Client: The target is 2,3,4,5-tetrahydropyridine-2,6-dicarboxylate N-acetyltransferase from Planctomycetota, possibly just one domain of it: MSFSRLLWKFAEIKRLSFARIRSKWFAVCGAAVGAKCLFGCKSRIDRPWTTKFGTRCVLEPDVWFDVVSDDAEIVVGDHVFIGRGTHLLISDGVSIGDHCLIGDGVVISDHKHNTFSGELIDGQGCSSDRITIGDGVLLCVGSVILQGVHIGEGAIVGPGAVVSQDVKPGSIVGSPPARMLGMREGNV

The starting design is a 63-residue minibinder: MKKSERKIFIKVAKKIQRIRKDFQKLEDDGSVSLFSLDRYYQKLKRVFQKLYYEFLKLQLLDN

This is the structural model for those sequences.
Amino acid sequence: MSFSRLLWKFAEIKRLSFARIRSKWFAVCGAAVGAKCLFGCKSRIDRPWTTKFGTRCVLEPDVWFDVVSDDAEIVVGDHVFIGRGTHLLISDGVSIGDHCLIGDGVVISDHKHNTFSGELIDGQGCSSDRITIGDGVLLCVGSVILQGVHIGEGAIVGPGAVVSQDVKPGSIVGSPPARMLGMREGNV
Amino acid sequence: MKKSERKIFIKVAKKIQRIRKDFQKLEDDGSVSLFSLDRYYQKLKRVFQKLYYEFLKLQLLDN
Repeated sequence: MSFSRLLWKFAEIKRLSFARIRSKWFAVCGAAVGAKCLFGCKSRIDRPWTTKFGTRCVLEPDVWFDVVSDDAEIVVGDHVFIGRGTHLLISDGVSIGDHCLIGDGVVISDHKHNTFSGELIDGQGCSSDRITIGDGVLLCVGSVILQGVHIGEGAIVGPGAVVSQDVKPGSIVGSPPARMLGMREGNV
Repeated sequence: MKKSERKIFIKVAKKIQRIRKDFQKLEDDGSVSLFSLDRYYQKLKRVFQKLYYEFLKLQLLDN
């Protein structure tokens, strides 16, 4: 084994060891963290007592649980992967089922500052800003999940998709293709 | 969504399921270490990143 490969192997041991320590640190800060979780560097969980993780979850670097309420509830199941730079902006709550694969740069936001105060009376899955993501969901890179959305188990959200409506179990939703909005140089 | 785009997503979902099944066998055998968990997610991530590349190619061909 070359010296360069040995150094790389040592760096990987170090990275994974710190990712493990980081998961335990957030548990000390009040989060519920299941066994064998790995939290990447610069990952941030605000108000960690609001958050629960199952076992064997992985947060890549720069994941931010941007929790703005002491009473928020974030529940993450077992075997969930959250990719680099993904941002959860949470005031009410979000649940993420088991075996979800959340890509890089995903945004999950239940936050809505300027809307009404009330929830819908009958509570048909859209009575609150809370977001639910079922088991085995794939959220592709750059997708955006908006308030009150319920994503059924096994669904696939394509790259860059902005999800403002519920997604049926097992379905595949995507973003619209690029379209021209105008020209930079103006009308000459 | 176009049928070609859906086909790619389904193919990727099948690959992800295969990787999950292989990892589940390691868990059942008690063979999961810190490195094997990381390696498992790196494999999943590579498949997911390939999906992004294939989807981008289809979008560019449309424009």

Where do they meet?

Consultant: The binder's two helices lie across target loops, from Leu38 and Arg56 past His79, Phe81 and Leu101 to Cys140, Pro159 and Ile172. A helical part of the target adds Glu12, Arg15 and Leu16. All structures and binding effects here are computed, not measured in a laboratory.

Client: Each trial edits the incumbent, the best binder so far. What does p.Tyr41Phe, in the second helix, do to predicted binding?

Consultant: It leaves it about unchanged. Tyr41 hydrogen-bonds to the backbone of target Arg56 and His79 and rests against Val58, His79 and Phe81. Phenylalanine gives up those bonds but adds contact with target Val80 and Leu101, which may compensate. Tyr41 stays.

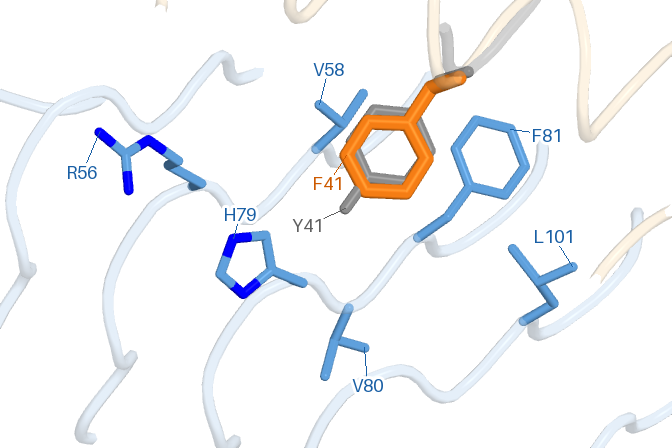
The p.Tyr41Phe edit near target Arg56, His79 and Phe81, with the old side chain gray, the new one orange and target residues blue. Here and below, any dashes link polar atoms that lie close in one sampled model; the text counts only contacts that most of the models share.

Client: Your verdict on p.Leu37Tyr, a turn earlier in that helix: tighter, looser or the same?

Consultant: Predicted to be about the same. Leu37 lies against target Leu38 and Arg56. Tyrosine keeps both, reaches Val58 and hydrogen-bonds to the Arg56 backbone. There seems to be room for a ring but no clear reward, so Leu37 stays.

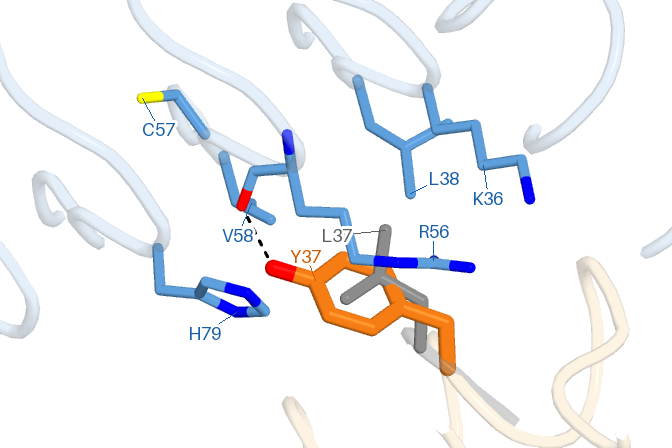
The p.Leu37Tyr edit beside target Leu38, Arg56 and Val58.

Client: Is the p.Leu37Ile variant predicted to bind more strongly than the incumbent?

Consultant: No, it is roughly equivalent. Isoleucine keeps target Arg56 and trades Leu38 for Lys36, apparently an even exchange for a side chain of the same size. The edit is not kept.

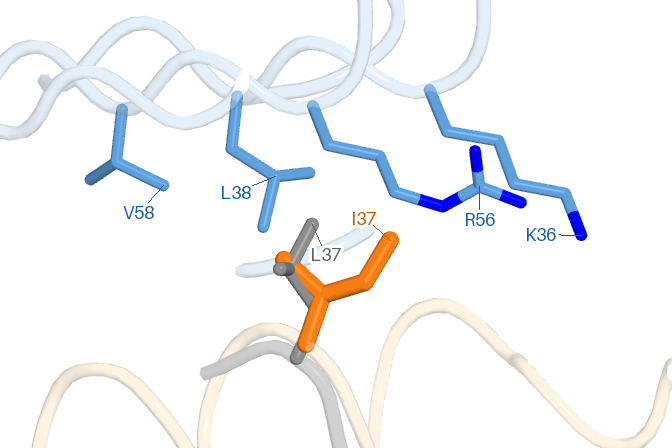
The p.Leu37Ile edit among target Lys36, Leu38 and Arg56.

Client: Is predicted binding worse after p.Arg6Met, in the first helix?

Consultant: No, it is better. Arg6 only grazes target Ile172, whereas methionine settles against it, and a flexible nonpolar chain plausibly suits isoleucine better than a charged one. Binder Phe55 also gains target Cys140, Ile156 and Gly158, while binder Met1 and Phe9 lose some contacts. This becomes the incumbent.

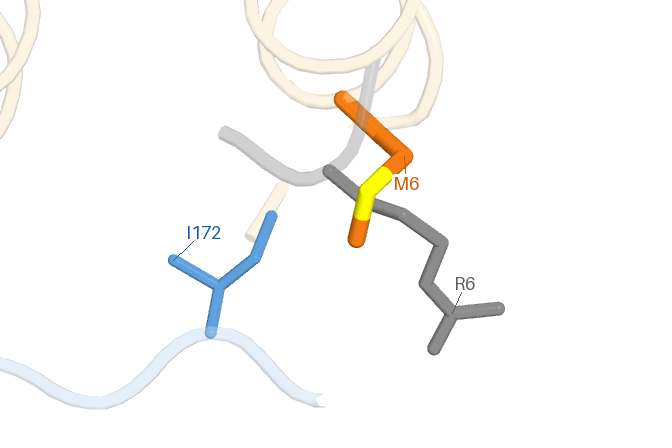
The p.Arg6Met edit at target Ile172, with the old binder laid onto the new pose.

Client: Which way does predicted affinity move with p.Leu37Val?

Consultant: Sharply downward. Valine hardly reaches target Leu38 and Arg56, both of which leucine contacts, and binder Glu27 loses its hold on target His79. Since isoleucine and tyrosine are tolerated, valine is probably just too short. Leu37 stays.

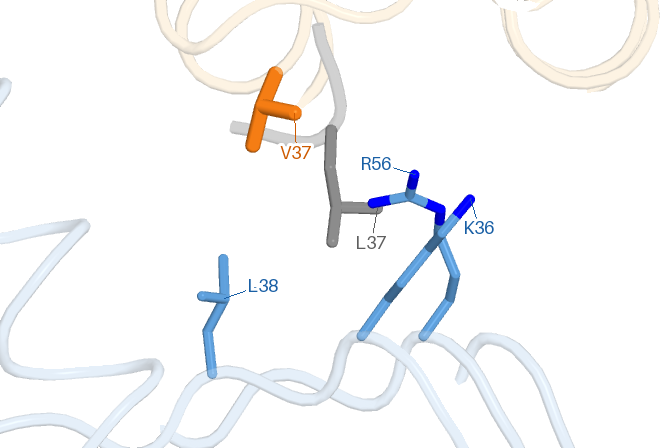
The p.Leu37Val edit near target Lys36, Leu38 and Arg56.

Client: What is p.Phe55Gln, late in the second helix, expected to do to binding?

Consultant: Leave it about unchanged. Phe55 covers target Cys140, Ile156, Gly158, Pro159 and Ile172, while glutamine merely brushes Pro159. Binder Met1 and Phe9 regain contacts on that patch, which may offset the loss. The incumbent keeps Phe55.

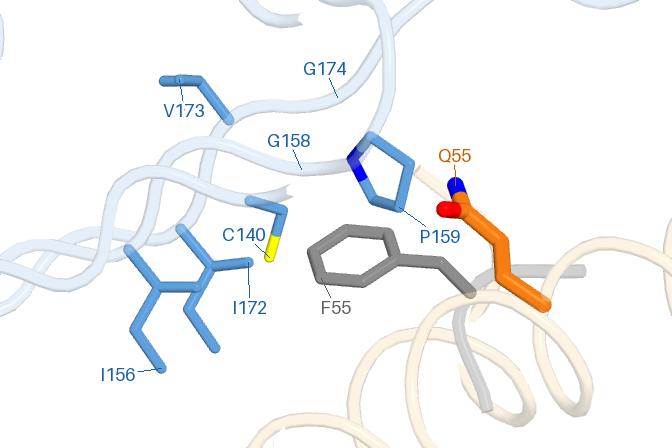
The p.Phe55Gln edit facing target Ile156, Pro159 and Ile172.

Client: Tighter, looser or the same with p.Leu34Asp, near the start of the second helix?

Consultant: Tighter, by prediction. Leucine touches only target Leu16. Aspartate keeps that contact, adds target Leu38 and forms a salt bridge with the target's Arg20. Pairing with that positive charge is the likely benefit, though binder Lys45 also gains a salt bridge to target Asp104. Asp34 joins Met6 in the incumbent.

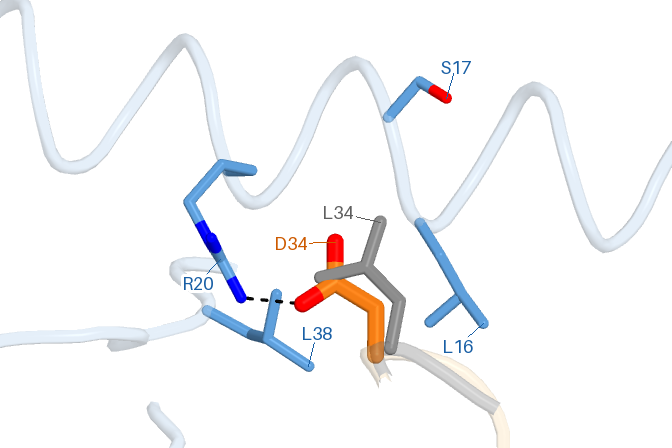
The p.Leu34Asp edit among target Leu16, Arg20 and Leu38.

Client: Is p.Asp38Gln, one turn along, predicted to give a stronger binder?

Consultant: No, a weaker one. Asp38 forms a salt bridge with target Arg15, although it also sits near the like-charged Glu12. Neutral glutamine removes both interactions and keeps only the contact with target Leu16. The attraction seems to outweigh the repulsion, and Asp38 stays.

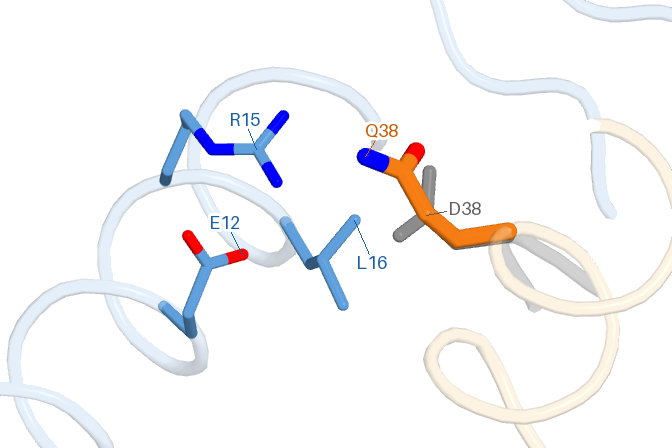
The p.Asp38Gln edit beside target Glu12, Arg15 and Leu16.

Client: Is predicted binding worse with p.Phe35Lys, in the same stretch?

Consultant: No, it is about the same. Phe35 leans on target Leu16, and lysine scarcely meets it, suggesting that this contact contributes little. The edit is not carried forward.

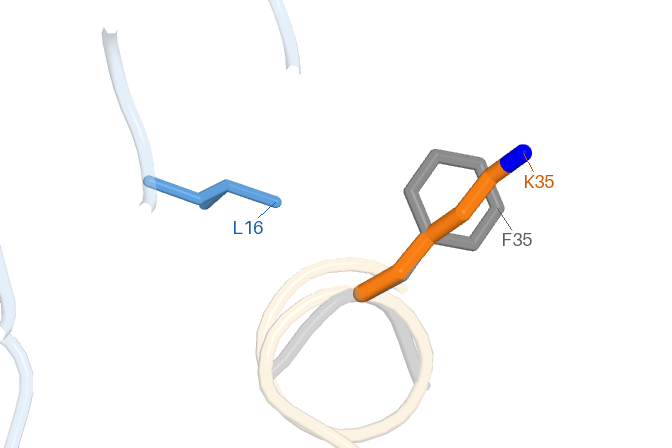
The p.Phe35Lys edit next to target Leu16.

Client: Where does predicted affinity go with p.Tyr41Asn?

Consultant: Far downward. Asparagine still touches target Val58 and Phe81, but loses His79, Leu101 and the backbone hydrogen bonds. Phenylalanine also lacks those bonds and is tolerated, so the missing ring is the likelier cause. Tyr41 stays.

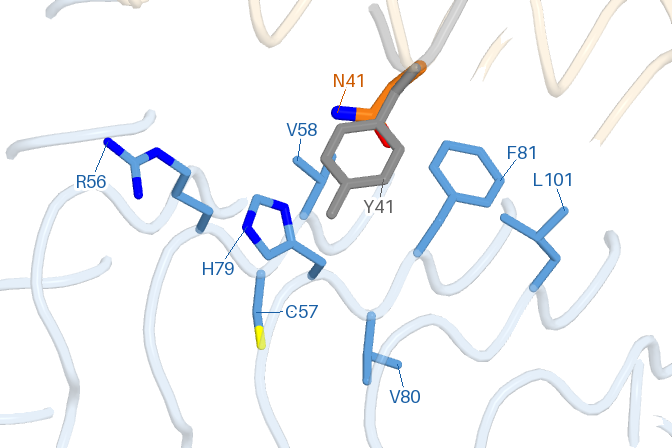
The p.Tyr41Asn edit near target Val58, His79, Phe81 and Leu101.

Client: Explain the predicted effect of p.Tyr52Glu, further along the second helix.

Consultant: It enhances binding. Tyrosine lies against target Val141 and Pro159. Glutamate contacts Cys140 and Val141 and hydrogen-bonds to the Val141 backbone, while binder Leu56 picks up Pro159. A few nonpolar contacts are lost elsewhere, but a carboxylate is a good acceptor for a backbone NH, which may explain the gain. Glu52 enters the incumbent.

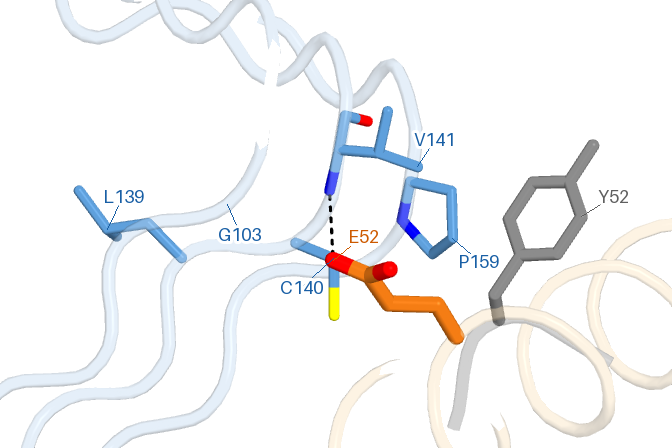
The p.Tyr52Glu edit by target Cys140, Val141 and Pro159.

Client: And your verdict on p.Phe55Tyr?

Consultant: Much looser, the prediction says. Tyrosine hydrogen-bonds to the backbone of target Ser175 and keeps Pro159, but loses phenylalanine's contacts with Ile156, Gly158, Ile172 and Gly174. Binder Gln59 also loses its bond to the target's Pro159 backbone. Glutamine sheds similar packing harmlessly in an earlier incumbent, so lost contact alone is a poor explanation. Perhaps the rigid ring cannot fit its added hydroxyl without disturbing its neighbors. Phe55 stays.

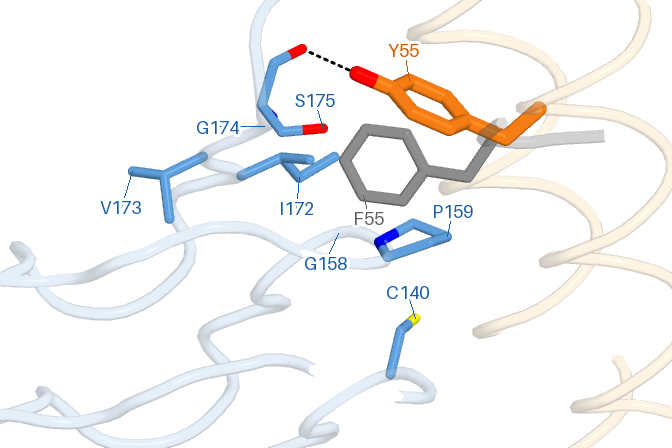
The p.Phe55Tyr edit among target Pro159, Ile172 and Ser175.

Client: On the present incumbent, is p.Tyr41Phe predicted to bind more strongly?

Consultant: No, it is again about equivalent. Tyr41 now hydrogen-bonds to the backbone of target Val80 as well as Arg56 and His79. Phenylalanine forfeits these bonds but adds packing against Val80 and Leu101, reinforcing the inference that the ring matters most. Tyr41 remains.

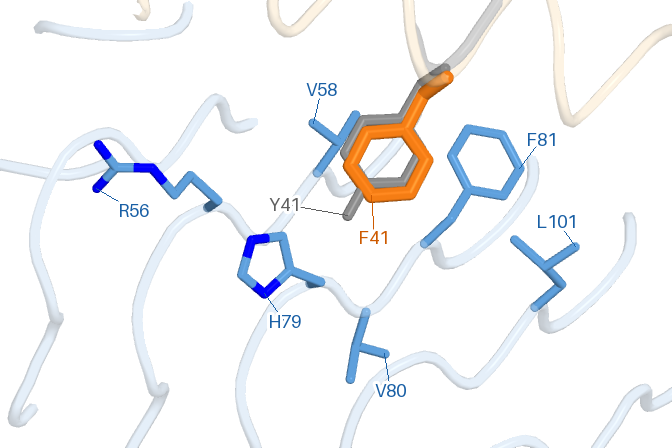
The p.Tyr41Phe edit surrounded by target Val58, His79, Val80, Phe81 and Leu101.

Client: Does p.Leu56Met, toward the end of the second helix, worsen predicted binding?

Consultant: No, it stays about level. Both nonpolar side chains rest on target Pro159, and either seems adequate. The incumbent keeps Leu56.

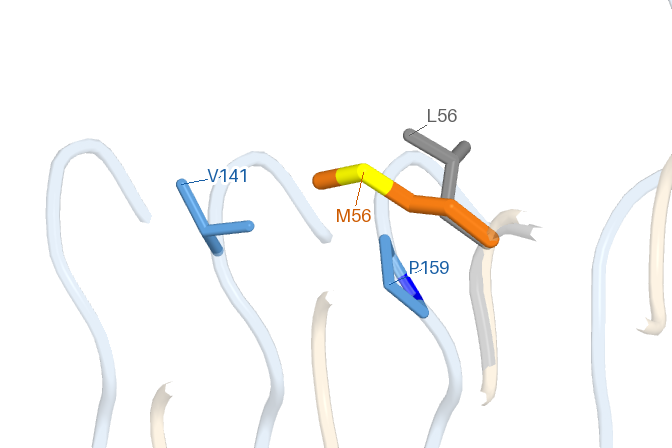
The p.Leu56Met edit near target Val141 and Pro159.

Client: Which way does predicted affinity move with p.Leu44Phe, midway along that helix?

Consultant: Steeply downward. Leu44 sits against target Leu101, while phenylalanine finds no stable contact with the target. Binder Phe23 also loses target Arg56 and His79, and binder Asp34 loses target Leu38. The ring may be too bulky here, shifting how the helices sit. Leu44 stays.

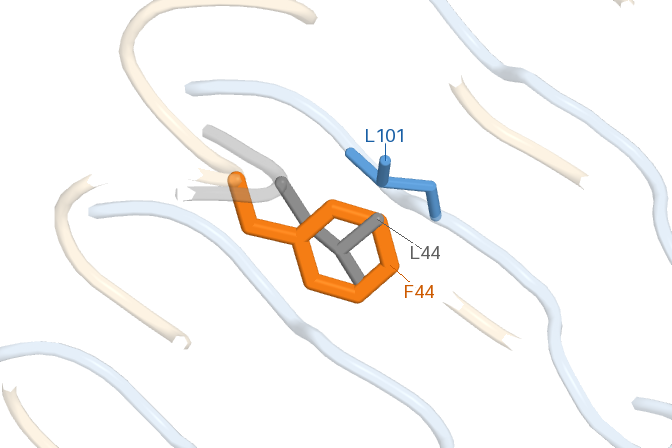
The p.Leu44Phe edit opposite target Leu101.

Client: Which design is best overall?

Consultant: The one carrying p.Arg6Met, p.Leu34Asp and p.Tyr52Glu. It is predicted to bind far better than the start, with a confidently modelled interface. Its sequence is: MKKSEMKIFIKVAKKIQRIRKDFQKLEDDGSVSDFSLDRYYQKLKRVFQKLEYEFLKLQLLDN

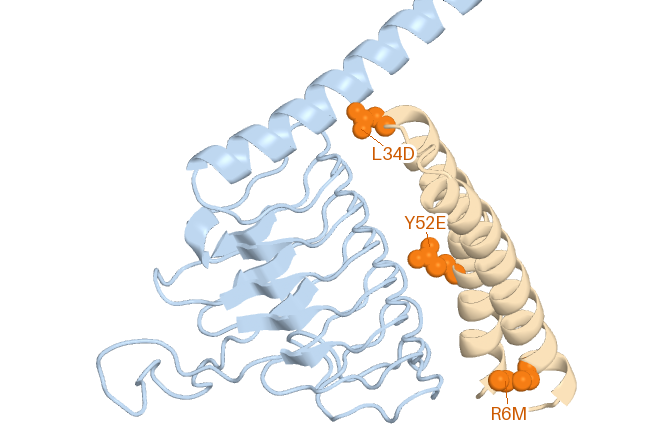
The final complex, with the target pale blue, the binder pale orange and side chains that differ from the start as orange spheres.

Client: What does this target want from a binder?

Consultant: The predictions favor a nonpolar spine along the second helix. Binder position 41 wants an aromatic ring against target Val58, His79 and Phe81, with the hydroxyl optional. Position 44 suits leucine against target Leu101, and position 37 needs enough reach toward target Arg56, which leucine, isoleucine or tyrosine supplies. Farther out, they favor methionine at position 6 against target Ile172, and Phe55 fits the patch around target Pro159, though glutamine is tolerated.

They also favor acidic side chains with specific partners: Asp34 for target Arg20, Asp38 for target Arg15, and Glu52 for the target's Val141 backbone. Binder Glu27 and Lys45 form further salt bridges, and Phe48 covers target Leu101 and Cys140, but no trial tests these. Positions 35 and 56 each tolerate the substitution tried.

The predictions argue against shortening position 37 to valine, removing the ring at 41, neutralizing 38, enlarging 44 to phenylalanine or adding a hydroxyl to Phe55.